# Fitting a nanobody to the adenylyltransferase MntA

A protein surface that mixes hydrophobic side chains with exposed backbone poses a double problem: a binder has to cover the greasy atoms without stripping polar groups of water and leaving them unpaired. The site considered here was such a surface, on the protein adenylyltransferase MntA from Thermococcus cleftensis.

Target sequence: MAMLTLEEIESILTAHKKELRERFGVREIGVFGSYVRGEAKEDSDVDILVDFEEIPSLLKFIELEEYLEALLGLRVDLVMKSSLKSGIAKTVLREVVYV

Starting nanobody (VHH): QVQLVESGGGLVQPGGSLRLSCAASGFDSDIDFIYDMGWFRQAPGQGLEAVAAIRLSDGNTYYADSVKGRFTISRDNSKNTLYLQMNSLRAEDTAVYYCAAWILRLGGGGSGSVYWGQGTLVTVSS

Modelled complex:
């Protein structure tokens, strides 16, 4: 059984949205990939799409990824929205569930 | 495909010095921009710790308090190589050291990904 459902992930992210904005400058955050498609396994990474008010430093981006991993208890693959290639972006943006 | 390759790790006695190198390759200088680079380390049984970082646009640096005055981050733009000069080494500096780069890619909206090297082991022991 998966440790968290998509709905549980969304709830946790929603509850921390103020800190994400204030500490990390997160403007938008959403889930995509296997958790959204109902294909997640126990060892699946959670794919998270993020957009920022300003481009973060390397340290801040890694700190955010670690913060999300601690928050969810799952490995996180953190992707900036603006880094998506156009072909892949269509697939990701079609499925992403914003919080 | 972007690759980061660390070198320069090894066994050294307390008080000694090492110089780590990180060679970046496999990116297209016309569309890839290295925004930040840094060194991170992980000791056995511990989490990842940021050691030092440099912002390429203005040369601003960051150092962890535990390494200030002993370690120096620098780079050679002509070779796309990041360095960490580690002086006055202590047993507590024993860890695997990883190079990381925050690379922005034009055509993907100007935002990027963090790339990691494979790590190089530094052991400080008498």

All structures and binding outcomes here came from prediction, and none was measured. Each round mutated the best design so far, called the reference, and was compared with it. Mutations always refer to the nanobody, whose three binding loops are CDR1, CDR2 and CDR3. Numbering runs sequentially along each chain and follows no antibody scheme.

## Round 1: Asp36Leu, Gly108Asn and Gly110Gln

Asp36Leu in CDR1, with Gly108Asn and Gly110Gln in CDR3, was predicted to impair binding. The mutations removed a charge and replaced two flexible glycines with amides. Neither this variant nor the start could be placed reliably on MntA, so no contacts explained the difference. The start remained the reference.

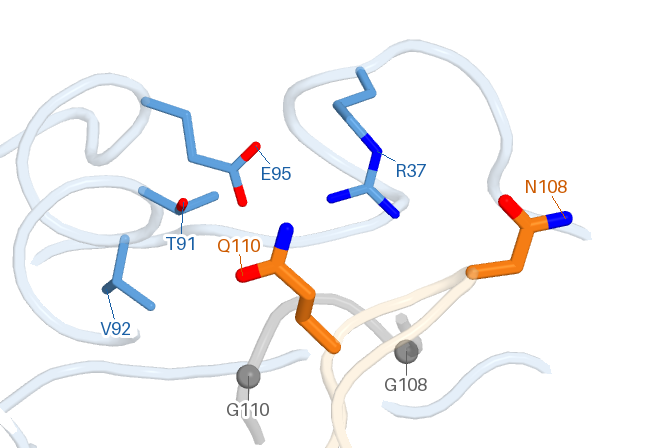
Gly110Gln and Gly108Asn, with the old binder overlaid on the new pose, old side chains in gray, new ones in orange, and target Arg37, Thr91, Val92 and Glu95 in blue. Dashes in these pictures mark polar contacts in a single prediction; a bond that most other predictions lack is treated as absent in the text.

## Round 2: Phe33Tyr

Phe33Tyr in CDR1 came out ahead in the prediction and became the reference. The nanobody now had a defined pose, yet Tyr33, with its added hydroxyl, made no consistent contact with MntA. The benefit may have been indirect, perhaps through the shape of the loop.

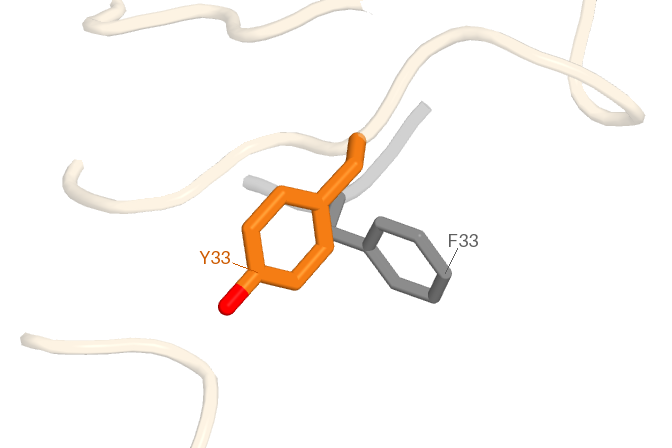
Phe33Tyr, with no target residue near enough to draw.

## Round 3: Tyr35Arg, Leu104Ile and Gly110Tyr

Combining Tyr35Arg in CDR1 with Leu104Ile and Gly110Tyr in CDR3 was predicted to diminish binding greatly. In the reference, Tyr35 and Leu104 both rested against target Ile55, while Gly110 formed backbone hydrogen bonds with target Ser83 and Leu84. The variant had no dependable pose and was dropped. Disturbed packing around Ile55 was a plausible cause, though no mutation was isolated.

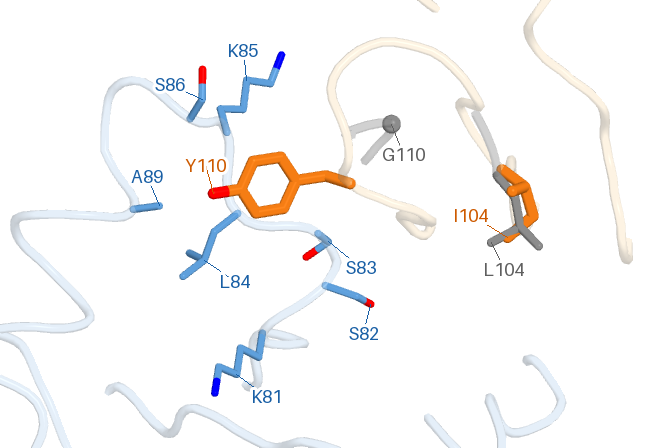
Gly110Tyr and Leu104Ile near target Lys81 to Ser86, with the old binder overlaid on the new pose.

## Round 4: Trp102Tyr, Arg105Ser and Gly110Tyr

The CDR3 mutations Trp102Tyr, Arg105Ser and Gly110Tyr left predicted binding about unchanged, so the reference stayed.

Trp102 had hydrogen-bonded to the backbone of target Pro56 and covered Pro56, Leu58, Phe61 and Met80. The smaller Tyr102 touched target Ser57, Leu58 and Phe61 and lacked that bond. Ser105 replaced a close approach of like charges with a hydrogen bond to target Lys85. Tyr110 moved its backbone bonding to target Ser82 and lay against a patch including Val79, Ala89 and Val92, while binder Leu106 and Gly108 gained contacts with target Leu84. Gains and losses apparently cancelled.

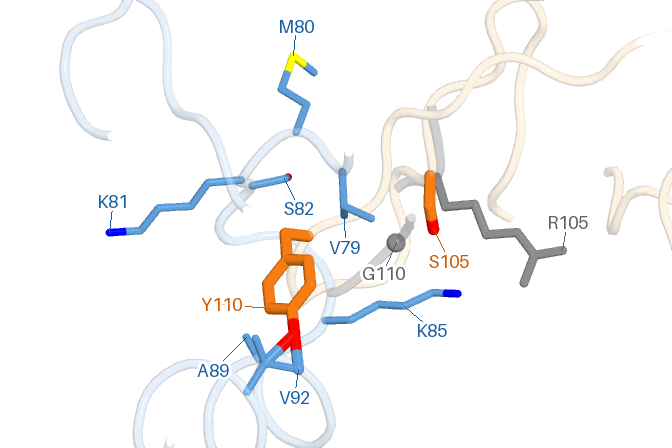
Overlay of Gly110Tyr and Arg105Ser near target Val79, Ser82, Lys85, Ala89 and Val92.

## Round 5: Tyr35Glu

With Tyr35Glu alone, the nanobody was predicted to bind more weakly. A carboxylate replaced the ring that had leaned on target Ile55, and the pose became uncertain. This suggested that the hydrophobic isoleucine was better served by a broad aromatic face, and Tyr35 was kept.

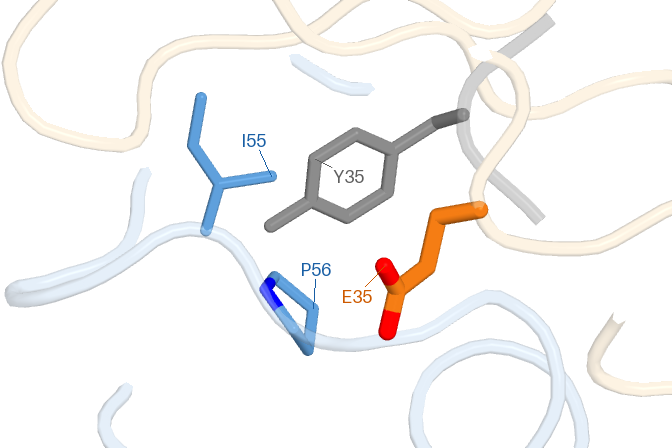
Tyr35Glu beside target Ile55 and Pro56.

## Round 6: Gly38Trp and Trp102Tyr

Gly38Trp in CDR1, paired with Trp102Tyr, came out far behind in the prediction, with no reliable placement. Gly38 had only grazed target Leu58, which Trp102 also contacted. Since Tyr102 had been tolerated in round 4, crowding by the new indole at position 38 seemed the likelier problem.

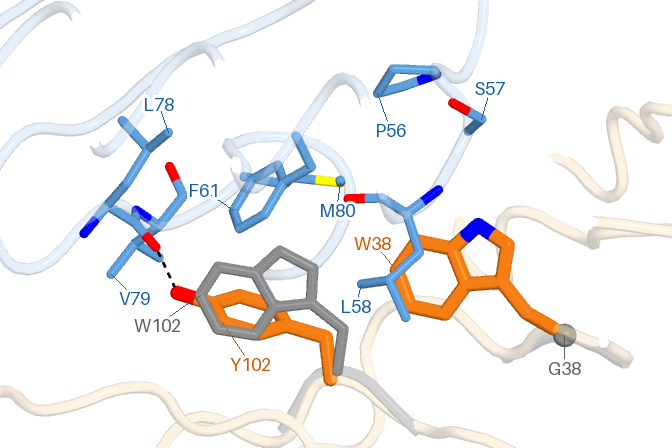
Overlay of Trp102Tyr and Gly38Trp near target Pro56, Leu58, Phe61 and Met80.

## Round 7: Arg55Leu and Gly109Glu

Arg55Leu in CDR2 and Gly109Glu in CDR3 were together predicted to impair binding severely. Binder Arg55 had just brushed target Ser57, whereas Gly109 had paired its backbone with that of target Leu84. Glutamate may have disfavored a backbone shape that glycine adopts easily, but the variant gave no trustworthy structure to check.

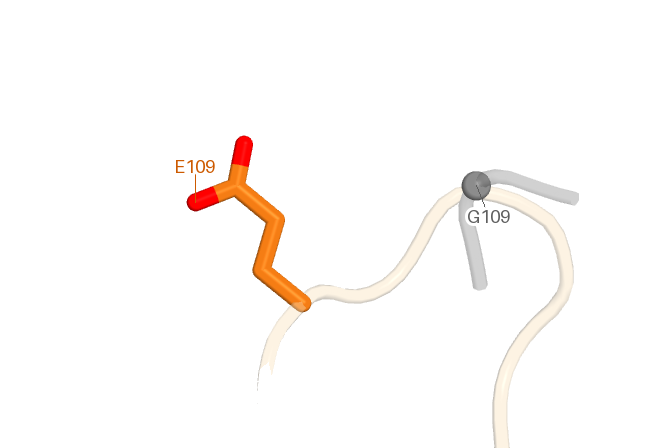
Overlay of Gly109Glu, with no target residue within drawing range.

## Round 8: Asp36Ser, Trp102Tyr and Gly110Tyr

The variant carrying Asp36Ser, Trp102Tyr and Gly110Tyr came out behind in the prediction and lost its defined pose. Asp36 had sat against target Leu58 and hydrogen-bonded to its backbone, a bond that serine may have been too short to keep. Both tyrosines had been tolerated in round 4, although alongside Arg105Ser, so the case against Ser36 was only suggestive.

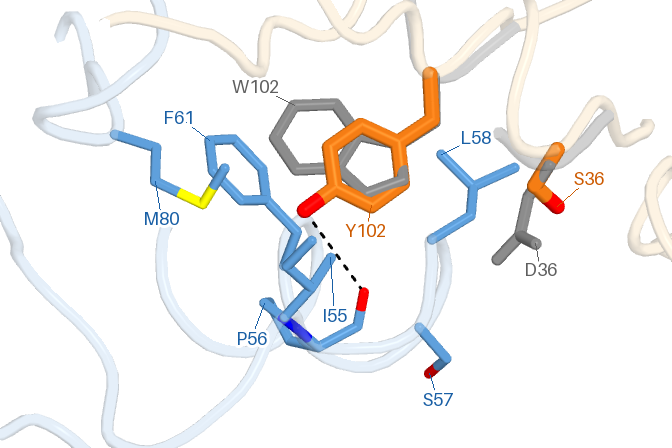
Trp102Tyr and Asp36Ser beside target Pro56, Leu58, Phe61 and Met80.

## Round 9: Tyr35Leu and Trp102Val

Tyr35Leu plus Trp102Val was predicted to bind far more weakly, and the complex was poorly defined. The two rings had covered target Ile55, Pro56, Leu58, Phe61 and Met80 between them. Their replacements were still hydrophobic, but shrinking both at once probably left too much of that surface uncovered.

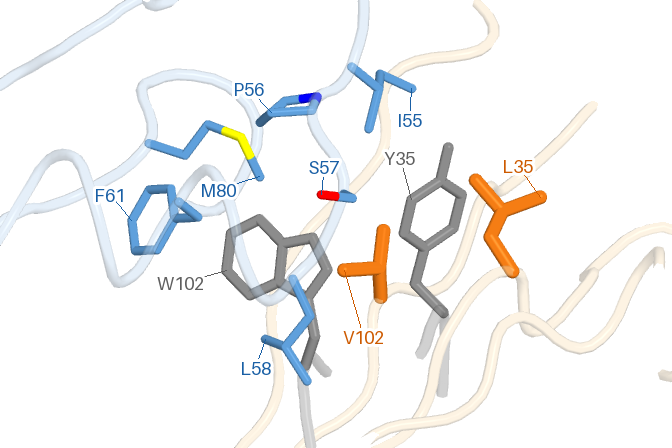
Trp102Val and Tyr35Leu near target Ile55, Leu58, Phe61 and Met80.

## Round 10: Asp36Ser and Ser111Arg

Asp36Ser with the CDR3 mutation Ser111Arg was predicted to diminish binding sharply. Both original residues had hydrogen-bonded to the target backbone, Asp36 at Leu58 and Ser111, through its own main chain, at Ser83. No convincing pose remained, possibly because two separate polar anchors were disturbed together.

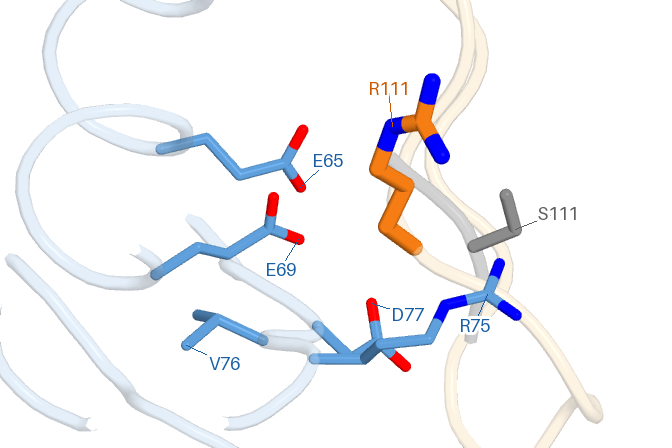
Overlay of Ser111Arg near target Glu65, Glu69, Arg75 and Asp77.

## Round 11: Met37Tyr and Gly109Tyr

Met37Tyr in CDR1 and Gly109Tyr came out behind in the prediction, leaving the placement unresolved. Met37 had scarcely reached target Leu58, while Gly109 had bonded to the backbone of target Leu84. As in round 7, the loop may have needed its glycine, but a second mutation again clouded the reading.

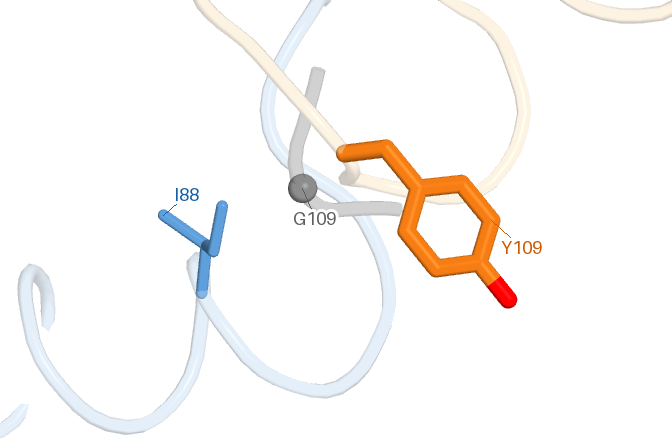
Overlay of Gly109Tyr near target Ile88.

## Round 12: Asp58Asn and Leu104Ile

Asp58Asn in CDR2, together with Leu104Ile, was predicted to impair binding and gave no firm pose. Binder Asp58 had made no lasting contact, whereas Leu104 had touched target Ile55. That made Ile104 the likelier cause, since branching next to the backbone can alter both packing and loop shape.

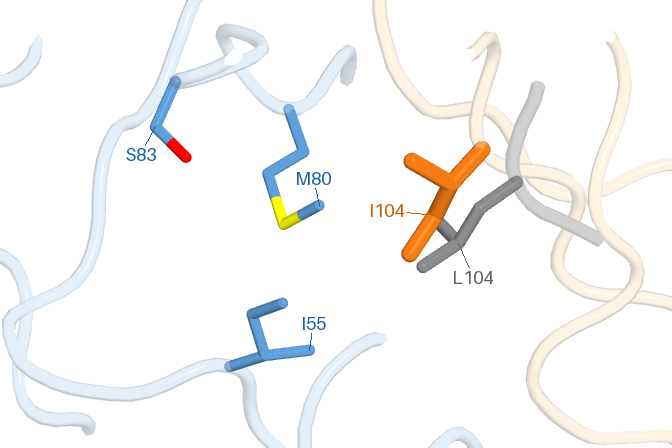
Leu104Ile beside target Ile55, Met80 and Ser83.

## Round 13: Ser111Gln

Ser111Gln on its own was predicted to diminish binding. Ser111 had bonded to target Ser83 through main-chain atoms that glutamine also has, yet the pose became unreliable. Taken with round 10, this hinted that a long side chain fitted poorly here.

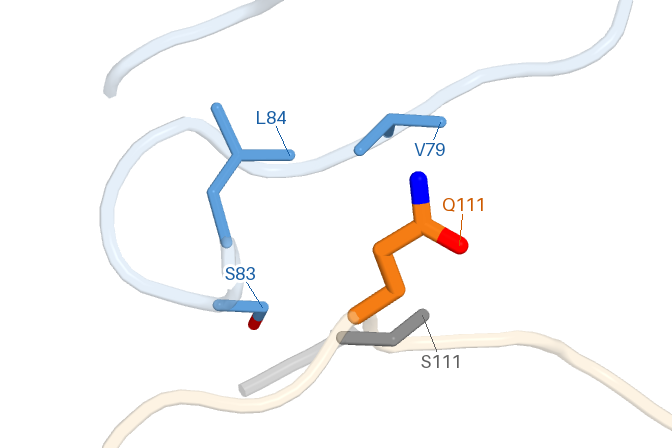
Ser111Gln near target Val79, Ser83 and Leu84.

## Round 14: Ile31Gly and Tyr35Thr

With Ile31Gly and Tyr35Thr in CDR1, the nanobody was predicted to bind more weakly and had no settled position. Ile31 had not consistently touched MntA, though glycine could have loosened the loop. Threonine probably could not match the reach of Tyr35 toward target Ile55. The Phe33Tyr design was still the reference.

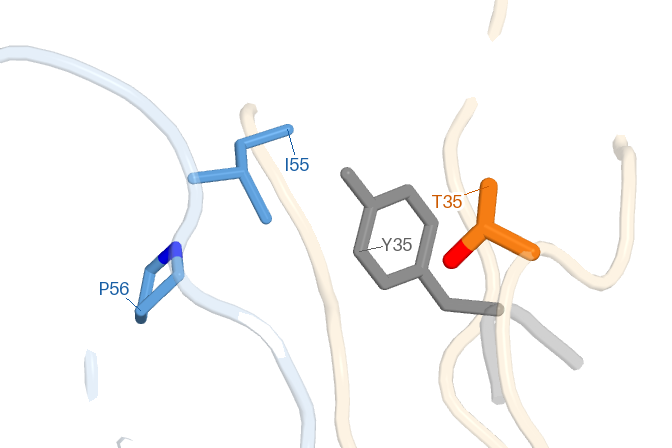
Tyr35Thr beside target Ile55 and Pro56.

## Round 15: Asp36Glu and Gly110Tyr

Asp36Glu with Gly110Tyr came out about level in the prediction and was not carried forward. Glu36 kept the hydrogen bond to the backbone of target Leu58, consistent with a carboxylate being the useful feature there. Tyr110 lay against target Ser82 and Ser83 and bonded to both, and binder Gly108 and Gly109 added hydrogen bonds nearby. Binder Arg105 moved away from the like-charged target Lys85, but Val114 lost its contact with target Ile62, perhaps offsetting the gains.

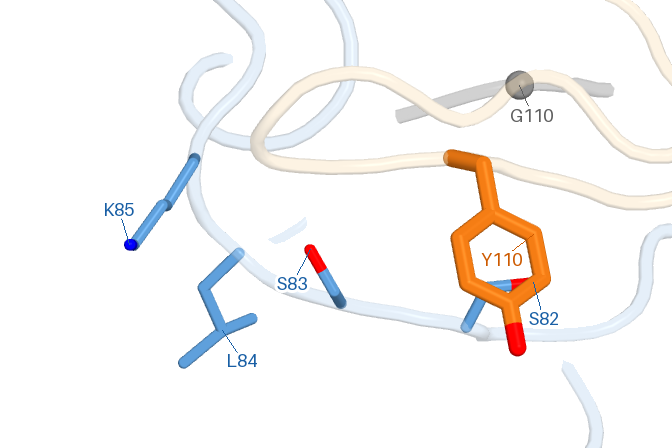
Gly110Tyr alongside target Ser82 to Lys85.

## Round 16: Gly110Ile and Ser113Lys

Gly110Ile and Ser113Lys in CDR3 were predicted to boost binding greatly, and both entered the reference. Backbone pairing at position 110 moved from target Ser83 and Leu84 to Ser82, and the new isoleucine met target Ala89. Lys113 lightly touched target Asp77, where serine had had no regular partner.

Elsewhere, binder Leu106 reached target Leu93, and Arg105 left target Lys85. A reseated loop with more hydrophobic contact and less repulsion could have explained the gain, but neither mutation was tested alone.

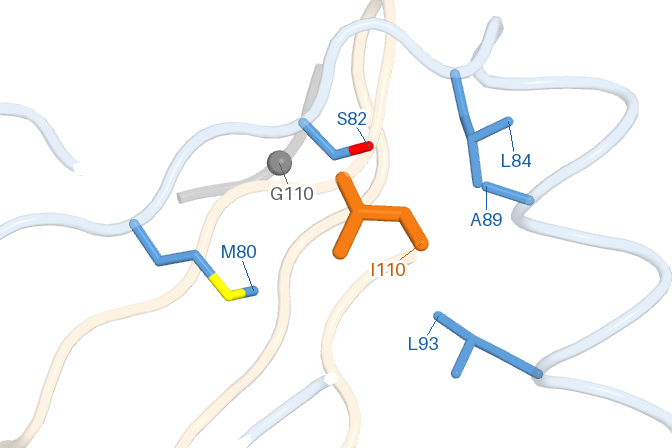
Overlay of Gly110Ile near target Ser82, Leu84, Ala89 and Leu93.

## Round 17: Asp58Asn, Trp102Leu and Ile110Tyr

Asp58Asn, Trp102Leu and Ile110Tyr came out slightly ahead in the prediction, and all three were carried forward. Binder Asn58, like the aspartate, found no stable partner. Leu102 gave up target Pro56, including the hydrogen bond, but still covered Leu58, Phe61 and Met80.

Tyr110 kept the backbone bond to target Ser82 and traded contact with Ala89 for Ile55, Met80 and Ser82. Binder Leu104 also reached target Met80, so fuller burial of that methionine may have compensated for the lost indole.

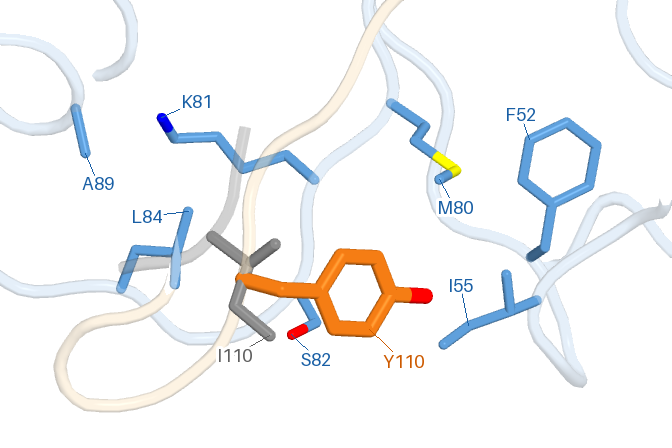
Ile110Tyr among target Ile55, Met80, Ser82 and Ala89.

## Round 18: Arg55Gln

Arg55Gln made little difference to predicted binding and was not kept. The faint contact with target Ser57 disappeared, suggesting that it had contributed little. Other contacts were reshuffled: binder Phe40 and Ala53 replaced Ala50 against target Leu59, Arg105 reached target Ile88, and Leu102 slipped off target Leu58.

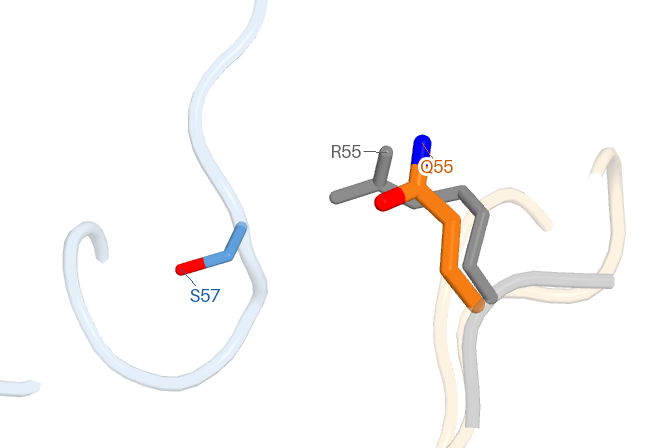
Arg55Gln near target Ser57.

## Round 19: Tyr110Gln

Tyr110Gln was predicted to impair binding slightly, so tyrosine stayed. In a shifted pose, Gln110 kept the backbone pairing with target Ser82 and added hydrogen bonds to Ser82, Leu84 and Lys85. However, the ring's contacts with target Ile55 and Met80 were gone, and binder Leu102 also lost Met80. The new bonds, which compete with water, apparently did not quite repay the lost packing.

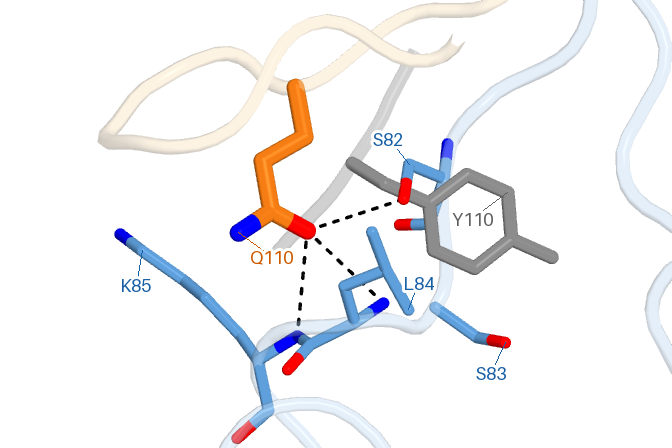
Overlay of Tyr110Gln beside target Ser82 to Lys85.

## The resulting design and what MntA wants

The best design was that of round 17, which came out far ahead of the start in the prediction and had a confidently modelled interface. It carried Phe33Tyr, Asp58Asn, Trp102Leu, Gly110Tyr and Ser113Lys.

Final sequence: QVQLVESGGGLVQPGGSLRLSCAASGFDSDIDYIYDMGWFRQAPGQGLEAVAAIRLSNGNTYYADSVKGRFTISRDNSKNTLYLQMNSLRAEDTAVYYCAALILRLGGGYSGKVYWGQGTLVTVSS

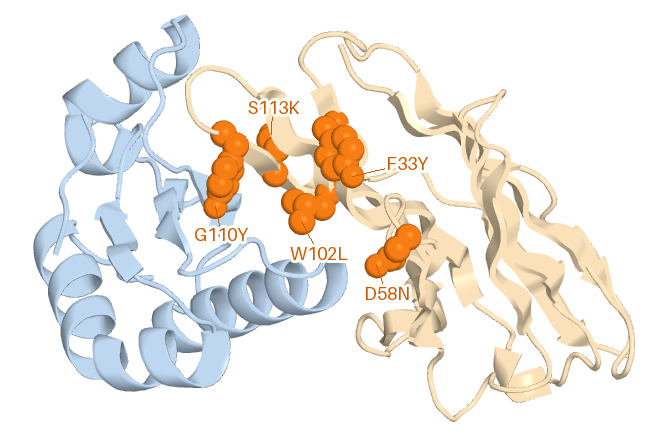
The final complex, with the target in pale blue, the binder in pale orange and side chains that differ from the start as orange spheres.

The predictions favored hydrophobic cover over the target helix bearing Leu58, Leu59, Phe61 and Ile62. The binder supplied it through Ala100, Leu102 and Val114 in CDR3, Tyr62 in CDR2, and framework residues Phe40, Ala50 and Trp116. Beside that helix, binder Tyr35, Leu102, Leu104 and Tyr110 shared the covering of target Ile55 and Met80. Polar anchoring went to the target's backbone, from binder Asp36 to Leu58, Tyr110 to Ser82 and Gly112 to Met80.

On the nanobody, the predictions favored tyrosine at 33 and 35, a carboxylate at 36, a sizeable hydrophobic residue at 102 and leucine at 104. Position 110 did best with tyrosine or isoleucine, in designs that also held Lys113. They disfavored a charge at 35, a long side chain at 111 and, mildly, glutamine in place of Tyr110. On the weaker evidence of combined mutations, they also argued against bulk at 38 or 109 and against shrinking 35 and 102 together.